Student: The binder covers a patch of helices and loops on a DUF86 domain-containing protein from Coriobacteriia.

The target sequence is: MKTDIYRLERVSAIGHQLLSVVAQEGINQEAIMEDFKLQWMVATPLFDIGEQVNCLSDELIASYADQPWSSIAGLRHRLVHNYEGTNWRMIGAVIEQELPLFIARVDEILQELRSA

The starting minibinder, 73 residues long, is: MTLKEYIDTLDPEELYKLSAAEFLKRMDEIYDEAIDIVEAAEEAGEEDIENGYPLVFKFTYIIRKRFSELRNA

What does that surface offer?

Tutor: The target has nonpolar spots around Ile61 and Ala65 and around Met90 and Val94, among charged residues such as Asp66, Arg78, Arg89 and Glu98. The binder meets them with its third and fourth helices. All structures and outcomes here are computed, not measured.

Student: True or false: a binder with asparagine in place of Leu24 and phenylalanine in place of Tyr53 would outperform the starting design.

Tutor: False, it is predicted to underperform, so the start remains the incumbent, our best so far. Leu24 rests against target Ile61 and Ala65, whereas polar asparagine only grazes Ile61. Phe53 keeps the ring packing but lacks the hydroxyl for a hydrogen bond to target Asn87. Either loss could matter.

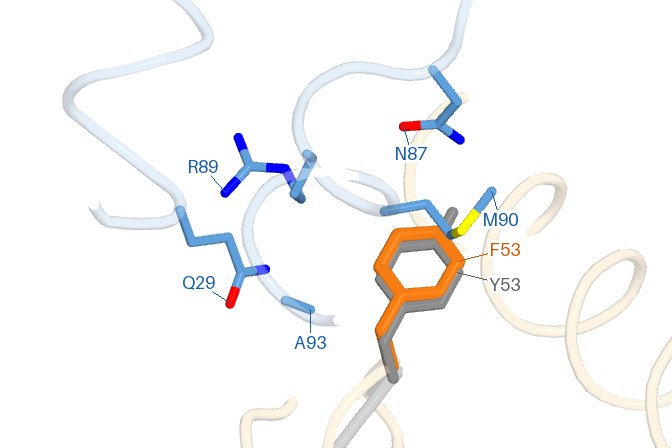
Phenylalanine in place of Tyr53 near target Asn87, Arg89 and Met90, with the old side chain gray, the new one orange and target residues blue. These views use one predicted model apiece and draw its polar contacts as dashes; the description keeps to bonds found in a majority of the models.

Student: How would binding shift with valine in place of Ala20 and glutamine in place of Glu42?

Tutor: It is predicted to strengthen greatly, making this the incumbent. In the third helix, Val20 offers target Ala62 a larger nonpolar group, while Gln42 trades a salt bridge with target Arg89 for packing. Binder Ile35 also gains contact with target Met90, and binder Tyr53 with target Ala93. The fit may be snugger, but neither swap earns the credit alone.

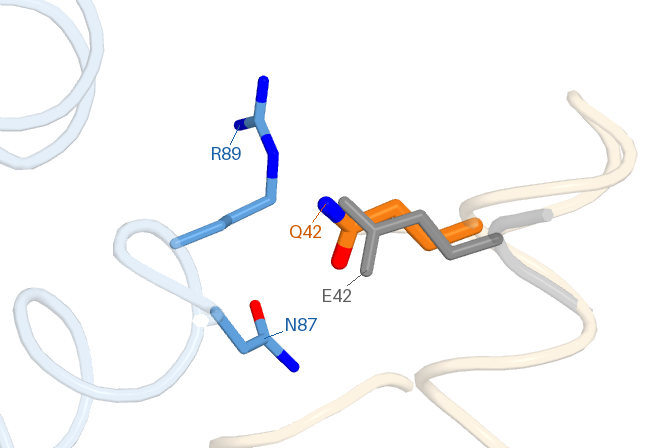
Glutamine in place of Glu42, beside target Asn87 and Arg89.

Student: Is a variant with phenylalanine in place of both Gln42 and Tyr53, and methionine in place of Pro54, predicted to be an improvement?

Tutor: No, a large step backward. Phe42 still lies against target Arg89, but Phe53 loses the hydrogen bond to target Asn87, and Met54 hardly reaches target Gln97, where the compact proline sits well.

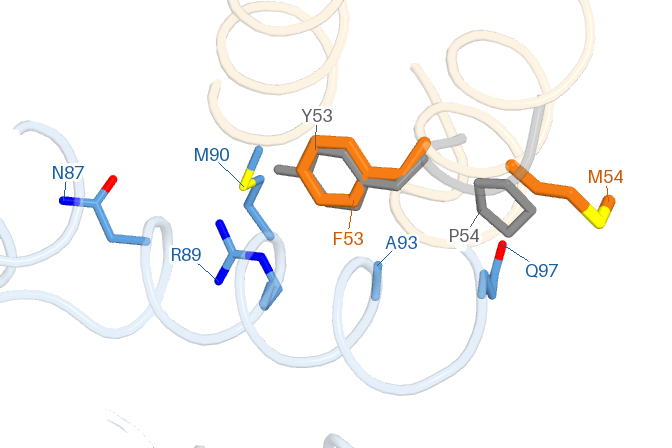
Phenylalanine in place of Tyr53 and methionine in place of Pro54, near target Asn87, Met90 and Gln97.

Student: With phenylalanine in place of Tyr31, serine in place of Glu39, alanine in place of Gln42 and isoleucine in place of Arg64, how does the binder compare?

Tutor: It is predicted to bind far worse, with no reliable placement on the target. In the incumbent, Tyr31 hydrogen-bonds to target Glu98, Glu39 to target Asn87, and Arg64 lies along the target loop from Asp66 to Pro68. Removing so many polar groups together may be too much.

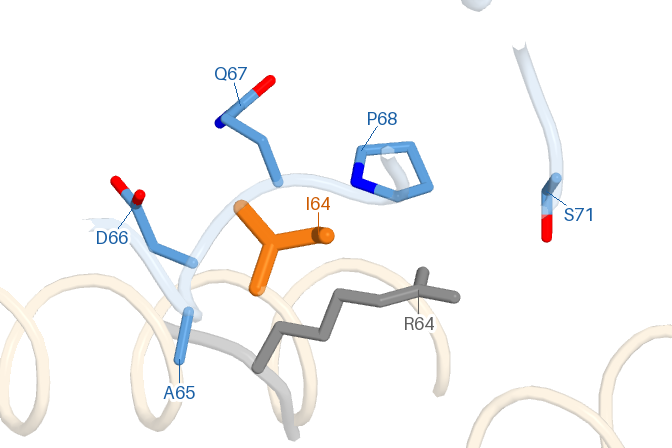
Isoleucine in place of Arg64, overlaid on the earlier pose near target Asp66, Gln67 and Pro68.

Student: Is binding predicted to be stronger with asparagine in place of Asp11, proline in place of Glu47 and valine in place of Ile49?

Tutor: Yes, it appears stronger, and all three carry forward. Loop residues Asn11 and Pro47 have no lasting target contact, and Val49 only brushes target Arg89. Binder Glu50 gains a backbone hydrogen bond to target Gln29, while some packing elsewhere is lost. Proline may stiffen the loop, but the contacts give no clear explanation.

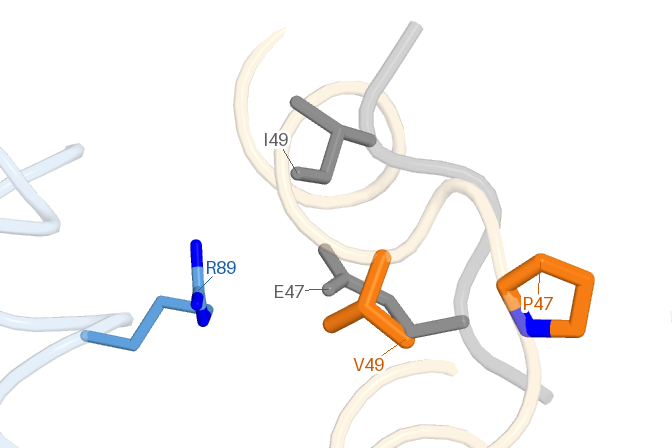
Valine in place of Ile49 and proline in place of Glu47, with target Arg89.

Student: Take isoleucine in place of Leu24, leucine in place of Tyr31, aspartate in place of Glu50 and asparagine in place of Phe57. Does that raise, lower or preserve binding?

Tutor: It lowers predicted binding sharply, leaving no trustworthy pose. The incumbent sets Tyr31 against target Ser71 and Glu98, and Phe57 against target Ala93, Val94, Gln97 and Glu98. Losing both rings plausibly hollows out the middle of the interface.

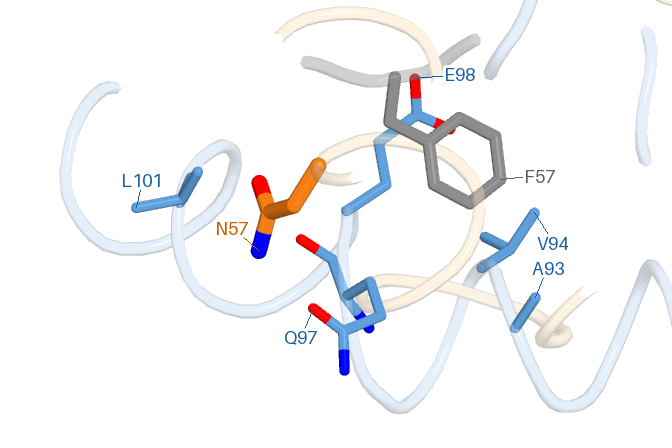
Asparagine in place of Phe57, overlaid on the earlier pose near target Ala93, Val94 and Glu98.

Student: True or false: valine in place of Pro12 with glycine in place of Asp48 would beat the incumbent.

Tutor: False, they are predicted to roughly tie, so the incumbent stays. Position 12 in the second helix and position 48 in a loop make no steady contact with the target before or after, which may explain their tolerance.

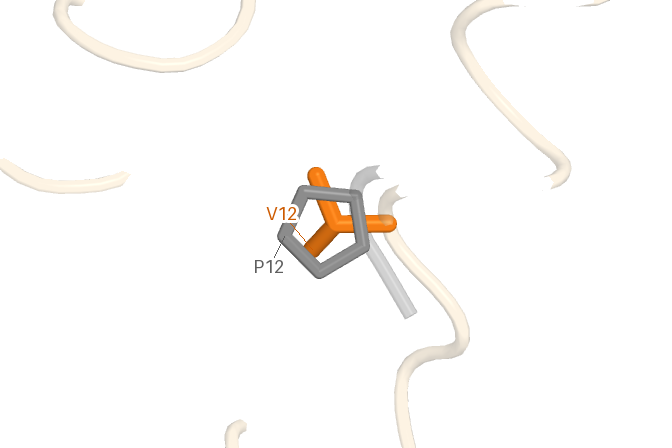
Valine in place of Pro12, with no target residue near enough to draw.

Student: What happens to binding with aspartate in place of Leu24, alanine in place of Ile35 and aspartate in place of Glu39?

Tutor: It is expected to weaken greatly, and the binder's position becomes uncertain. Asp24 would bring charge to the nonpolar spot at target Ile61 and Ala65. Ala35 may be too short for target Met90, and Asp39 for the salt bridge to target Arg78.

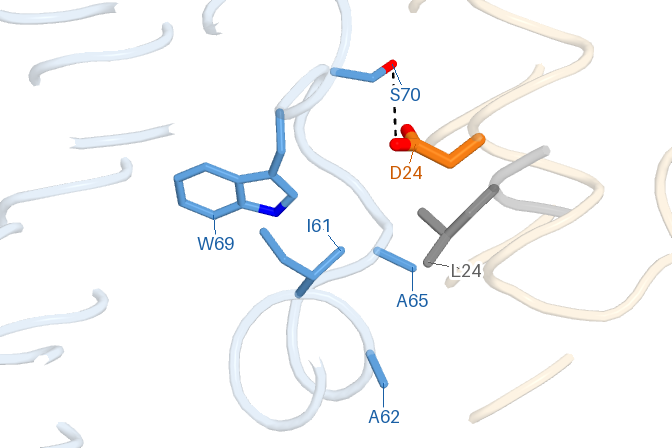
Aspartate in place of Leu24, near target Ile61, Ala62 and Ala65.

Student: Would valine in place of Pro12 with leucine in place of Phe57 be an improvement?

Tutor: No, a predicted step backward. Leu57 keeps most of the ring's neighbors but loses target Gln97. Binder Tyr31 also lets go of target Glu98, and the bond to target Gln29 disappears. Since Val12 also appears in the tied round, the missing ring is the likelier cause.

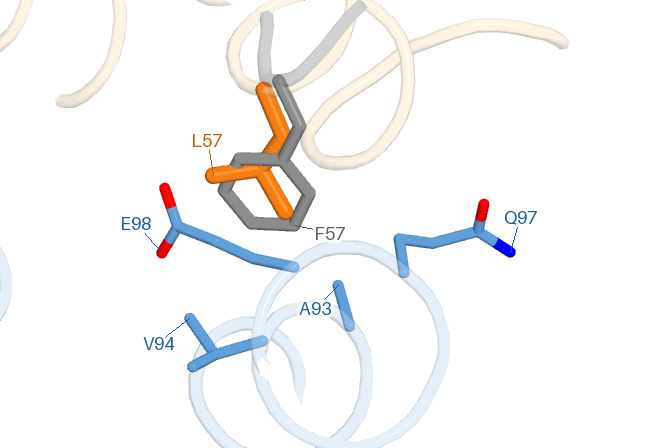
Leucine in place of Phe57, with target Ala93, Val94, Gln97 and Glu98.

Student: After phenylalanine in place of Val20, leucine in place of Phe57 and arginine in place of Lys65, how does the binder compare?

Tutor: Its modelled binding is far worse, without a dependable pose. Besides the lost ring at 57, bulky Phe20 might crowd target Ala62. Lys65 forms a salt bridge with target Asp66 but sits near the like charge of target Arg105, a balance arginine could upset.

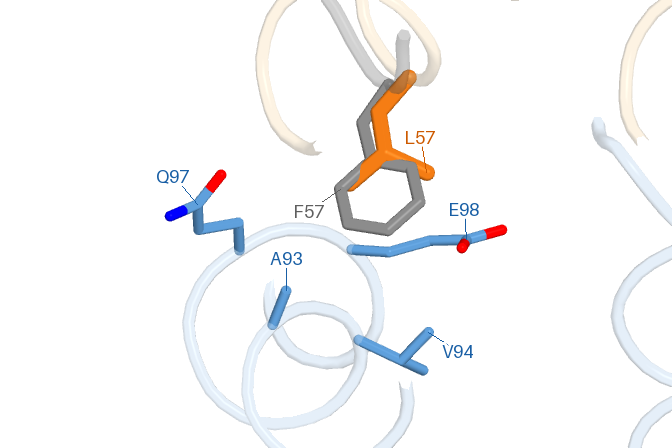
Leucine in place of Phe57, beside target Ala93, Val94, Gln97 and Glu98.

Student: Is stronger binding predicted with phenylalanine in place of Val20, arginine in place of Gln42 and glutamate in place of Arg64?

Tutor: No, it appears much weaker, and no convincing complex emerges. Repulsion is a reasonable guess, since Arg42 would face target Arg89 and Glu64 would face target Asp66. Phe20 may again be too large.

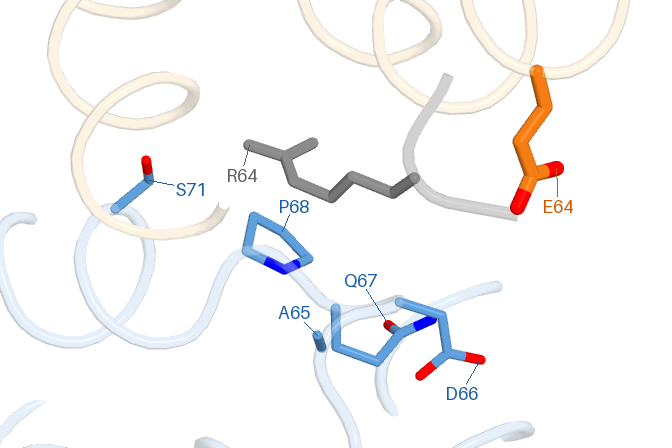
Glutamate in place of Arg64, overlaid on the earlier pose near target Asp66, Gln67 and Pro68.

Student: Is binding raised, lowered or preserved by tyrosine in place of Phe23, threonine in place of Asp28 and glutamate in place of Tyr31?

Tutor: Greatly lowered, the prediction says. Position 23 skims target Ala65 either way, but Thr28 loses the hydrogen bond to target Ser70. Glu31 bonds to target Ser71 yet abandons target Glu98, whose charge probably repels it. Binder Glu39 also loses its salt bridge to target Arg78.

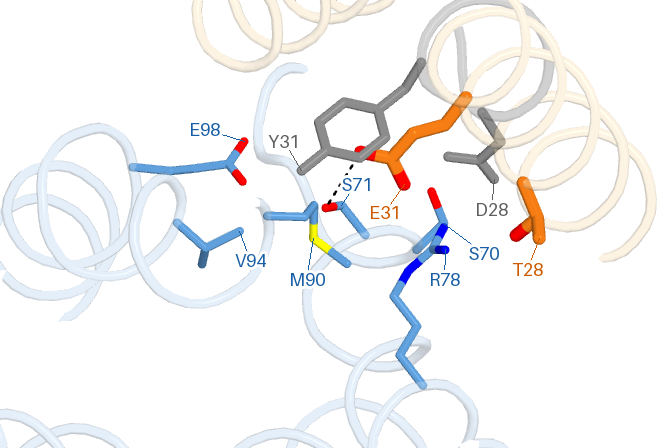
Glutamate in place of Tyr31 and threonine in place of Asp28, near target Ser70, Ser71 and Glu98.

Student: True or false: glutamine in place of both Val49 and Arg64 would outperform the incumbent.

Tutor: False, it is predicted to fall far behind. Gln49 has no stable target contact. Gln64 gains hydrogen bonds to the backbone of target Ala65 and Gln67, but gives up arginine's packing on target Gln67 and Pro68, and binder Lys65 loses its salt bridge to target Asp66. That loop seems to prefer a long, positive side chain.

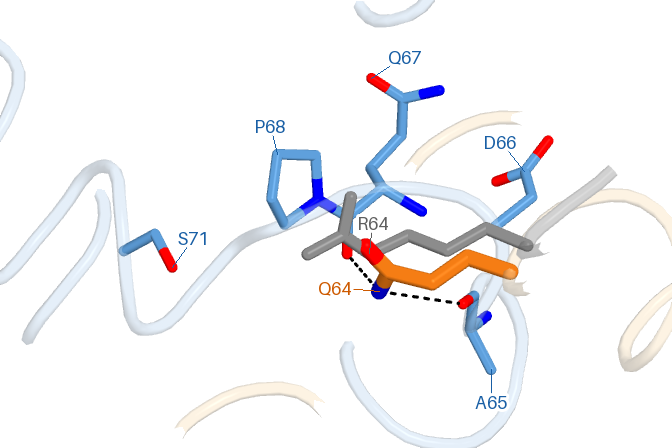
Glutamine in place of Arg64, beside target Ala65, Asp66, Gln67 and Pro68.

Student: How would binding shift with isoleucine in place of Leu10, valine in place of Ser68, and alanine in place of both Asp36 and Glu69?

Tutor: It is expected to strengthen, and this becomes the incumbent. Late in the fourth helix, Ser68 scarcely meets target Asp66, whereas Val68 settles against both target Ala65 and Asp66. Added nonpolar packing is a plausible reason, though the other swaps, which lack steady target contacts, could help indirectly.

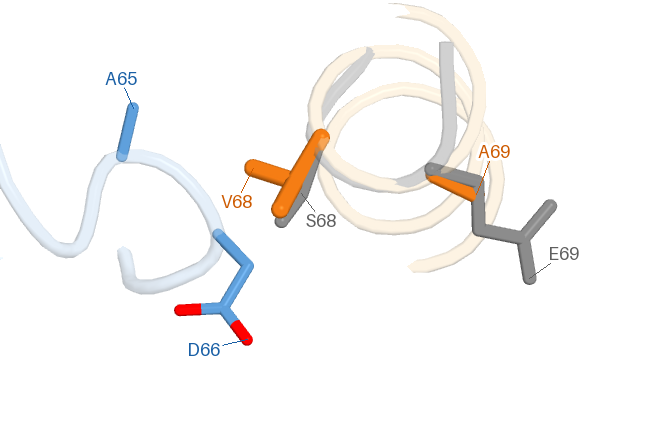
Valine in place of Ser68 and alanine in place of Glu69, with target Ala65 and Asp66.

Student: Is an improvement predicted for phenylalanine in place of Tyr31, arginine in place of Pro54, valine in place of Arg64 and leucine in place of Val68?

Tutor: No, a major setback, with no credible bound arrangement. Phe31 cannot make tyrosine's hydrogen bond to target Glu98, and Val64 lacks arginine's reach and charge beside target Asp66. Larger residues at 54 and 68 might also disturb the packing, so blame cannot be assigned.

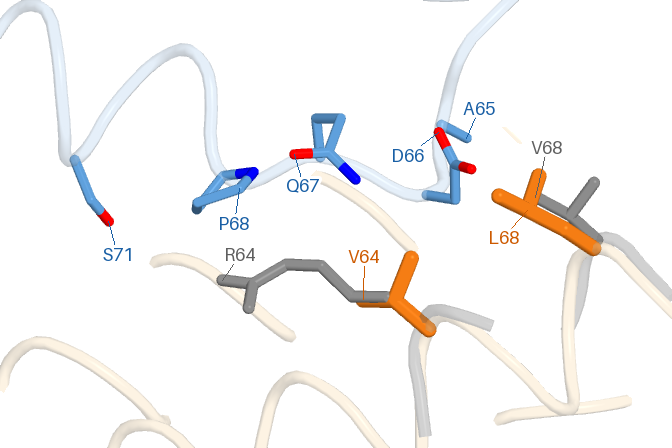
Valine in place of Arg64 and leucine in place of Val68, overlaid on the earlier pose near target Ala65, Asp66 and Pro68.

Student: With lysine in place of Glu39 and alanine in place of Val49, how does the binder compare?

Tutor: It is predicted to bind worse. Lys39 loses the salt bridge to target Arg78 and the hydrogen bond to target Asn87, and binder Gln42 loses its own bond to that asparagine. Ala49 gives up only a faint touch on target Arg89, so charge reversal is the stronger suspect.

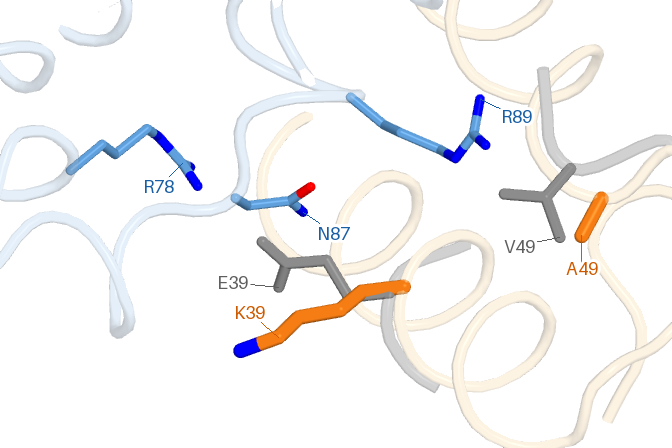
Lysine in place of Glu39 and alanine in place of Val49, with target Arg78, Asn87 and Arg89.

Student: Is binding predicted to be stronger with leucine in place of both Phe23 and Phe67, and lysine in place of Glu50?

Tutor: No, it appears far weaker, and the pose is unresolved. Phe67 leans on target Ala65, which Phe23 just brushes, and both rings might also support the binder's fold. Glu50 bonds to target Gln29 through its backbone, which lysine could do too, but a positive charge may sit poorly near target Arg89.

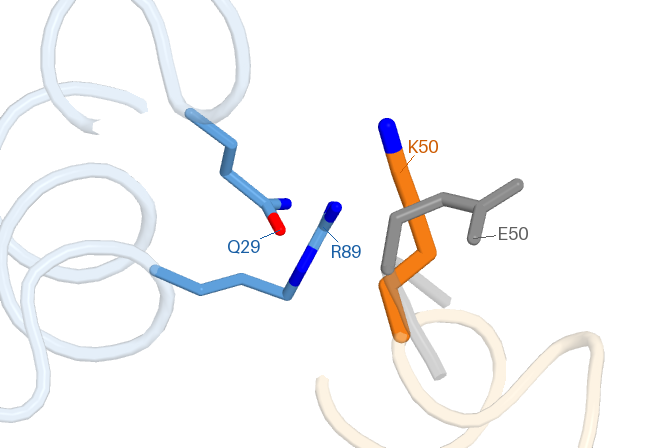
Lysine in place of Glu50, overlaid on the earlier pose near target Gln29 and Arg89.

Student: Do glutamate in place of Gln42, methionine in place of Tyr53 and tryptophan in place of Tyr61 raise, lower or preserve binding?

Tutor: They lower computed binding greatly. Glu42 regains its salt bridge to target Arg89, but Met53 loses tyrosine's hydrogen bond to target Asn87 and its packing on target Arg89. Trp61, though larger, hardly meets target Leu101, where tyrosine rests. The salt bridge evidently cannot rescue this combination.

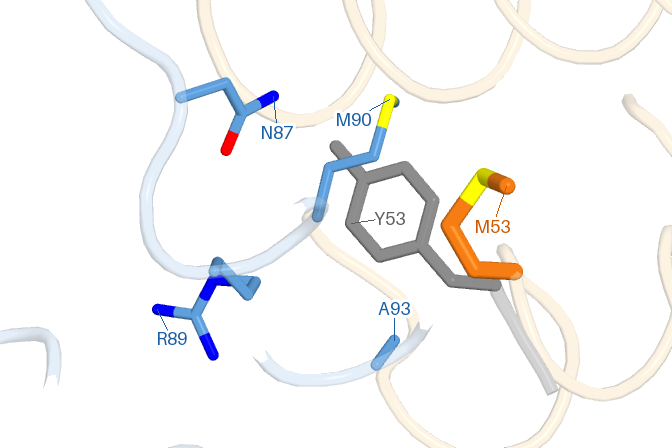
Methionine in place of Tyr53, near target Asn87, Arg89, Met90 and Ala93.

Student: Which design comes out best overall?

Tutor: The incumbent from round fourteen, predicted to bind far better than the start, with a confidently modelled interface. It carries Val20 and Gln42, then Asn11, Pro47 and Val49, then Ile10, Ala36, Val68 and Ala69.

Its sequence is: MTLKEYIDTINPEELYKLSVAEFLKRMDEIYDEAIAIVEAAQEAGEPDVENGYPLVFKFTYIIRKRFVALRNA

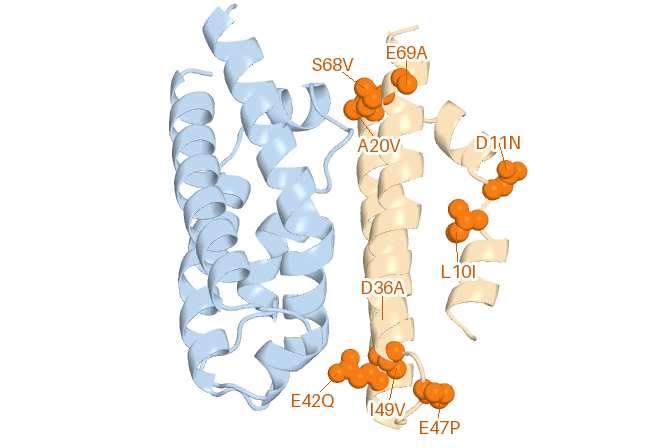
The whole final complex, with the target pale blue, the binder pale orange and side chains that differ from the start as orange spheres.

Student: So what does this target want from a binder?

Tutor: Because the swaps come in groups, each preference is an inference. The predictions favor aromatic rings in the middle: Phe57 over target Ala93, Val94 and Gln97, and tyrosines at 31 and 53 to bond with target Glu98 and Asn87. They favor moderate nonpolar side chains, Val20, Leu24 and Val68, around target Ile61, Ala62 and Ala65. Among polar residues, they favor Arg64 and Lys65 beside target Asp66, Glu39 facing target Arg78, Asp28 at target Ser70 and neutral Gln42 against target Arg89.

They disfavor designs that remove those rings or hydroxyls, make position 24 polar, put a bulky ring at 20, shorten Arg64 or reverse the charge at 39 or 64. Here, a new hydrogen bond or salt bridge is not predicted to make up for lost packing at these central positions.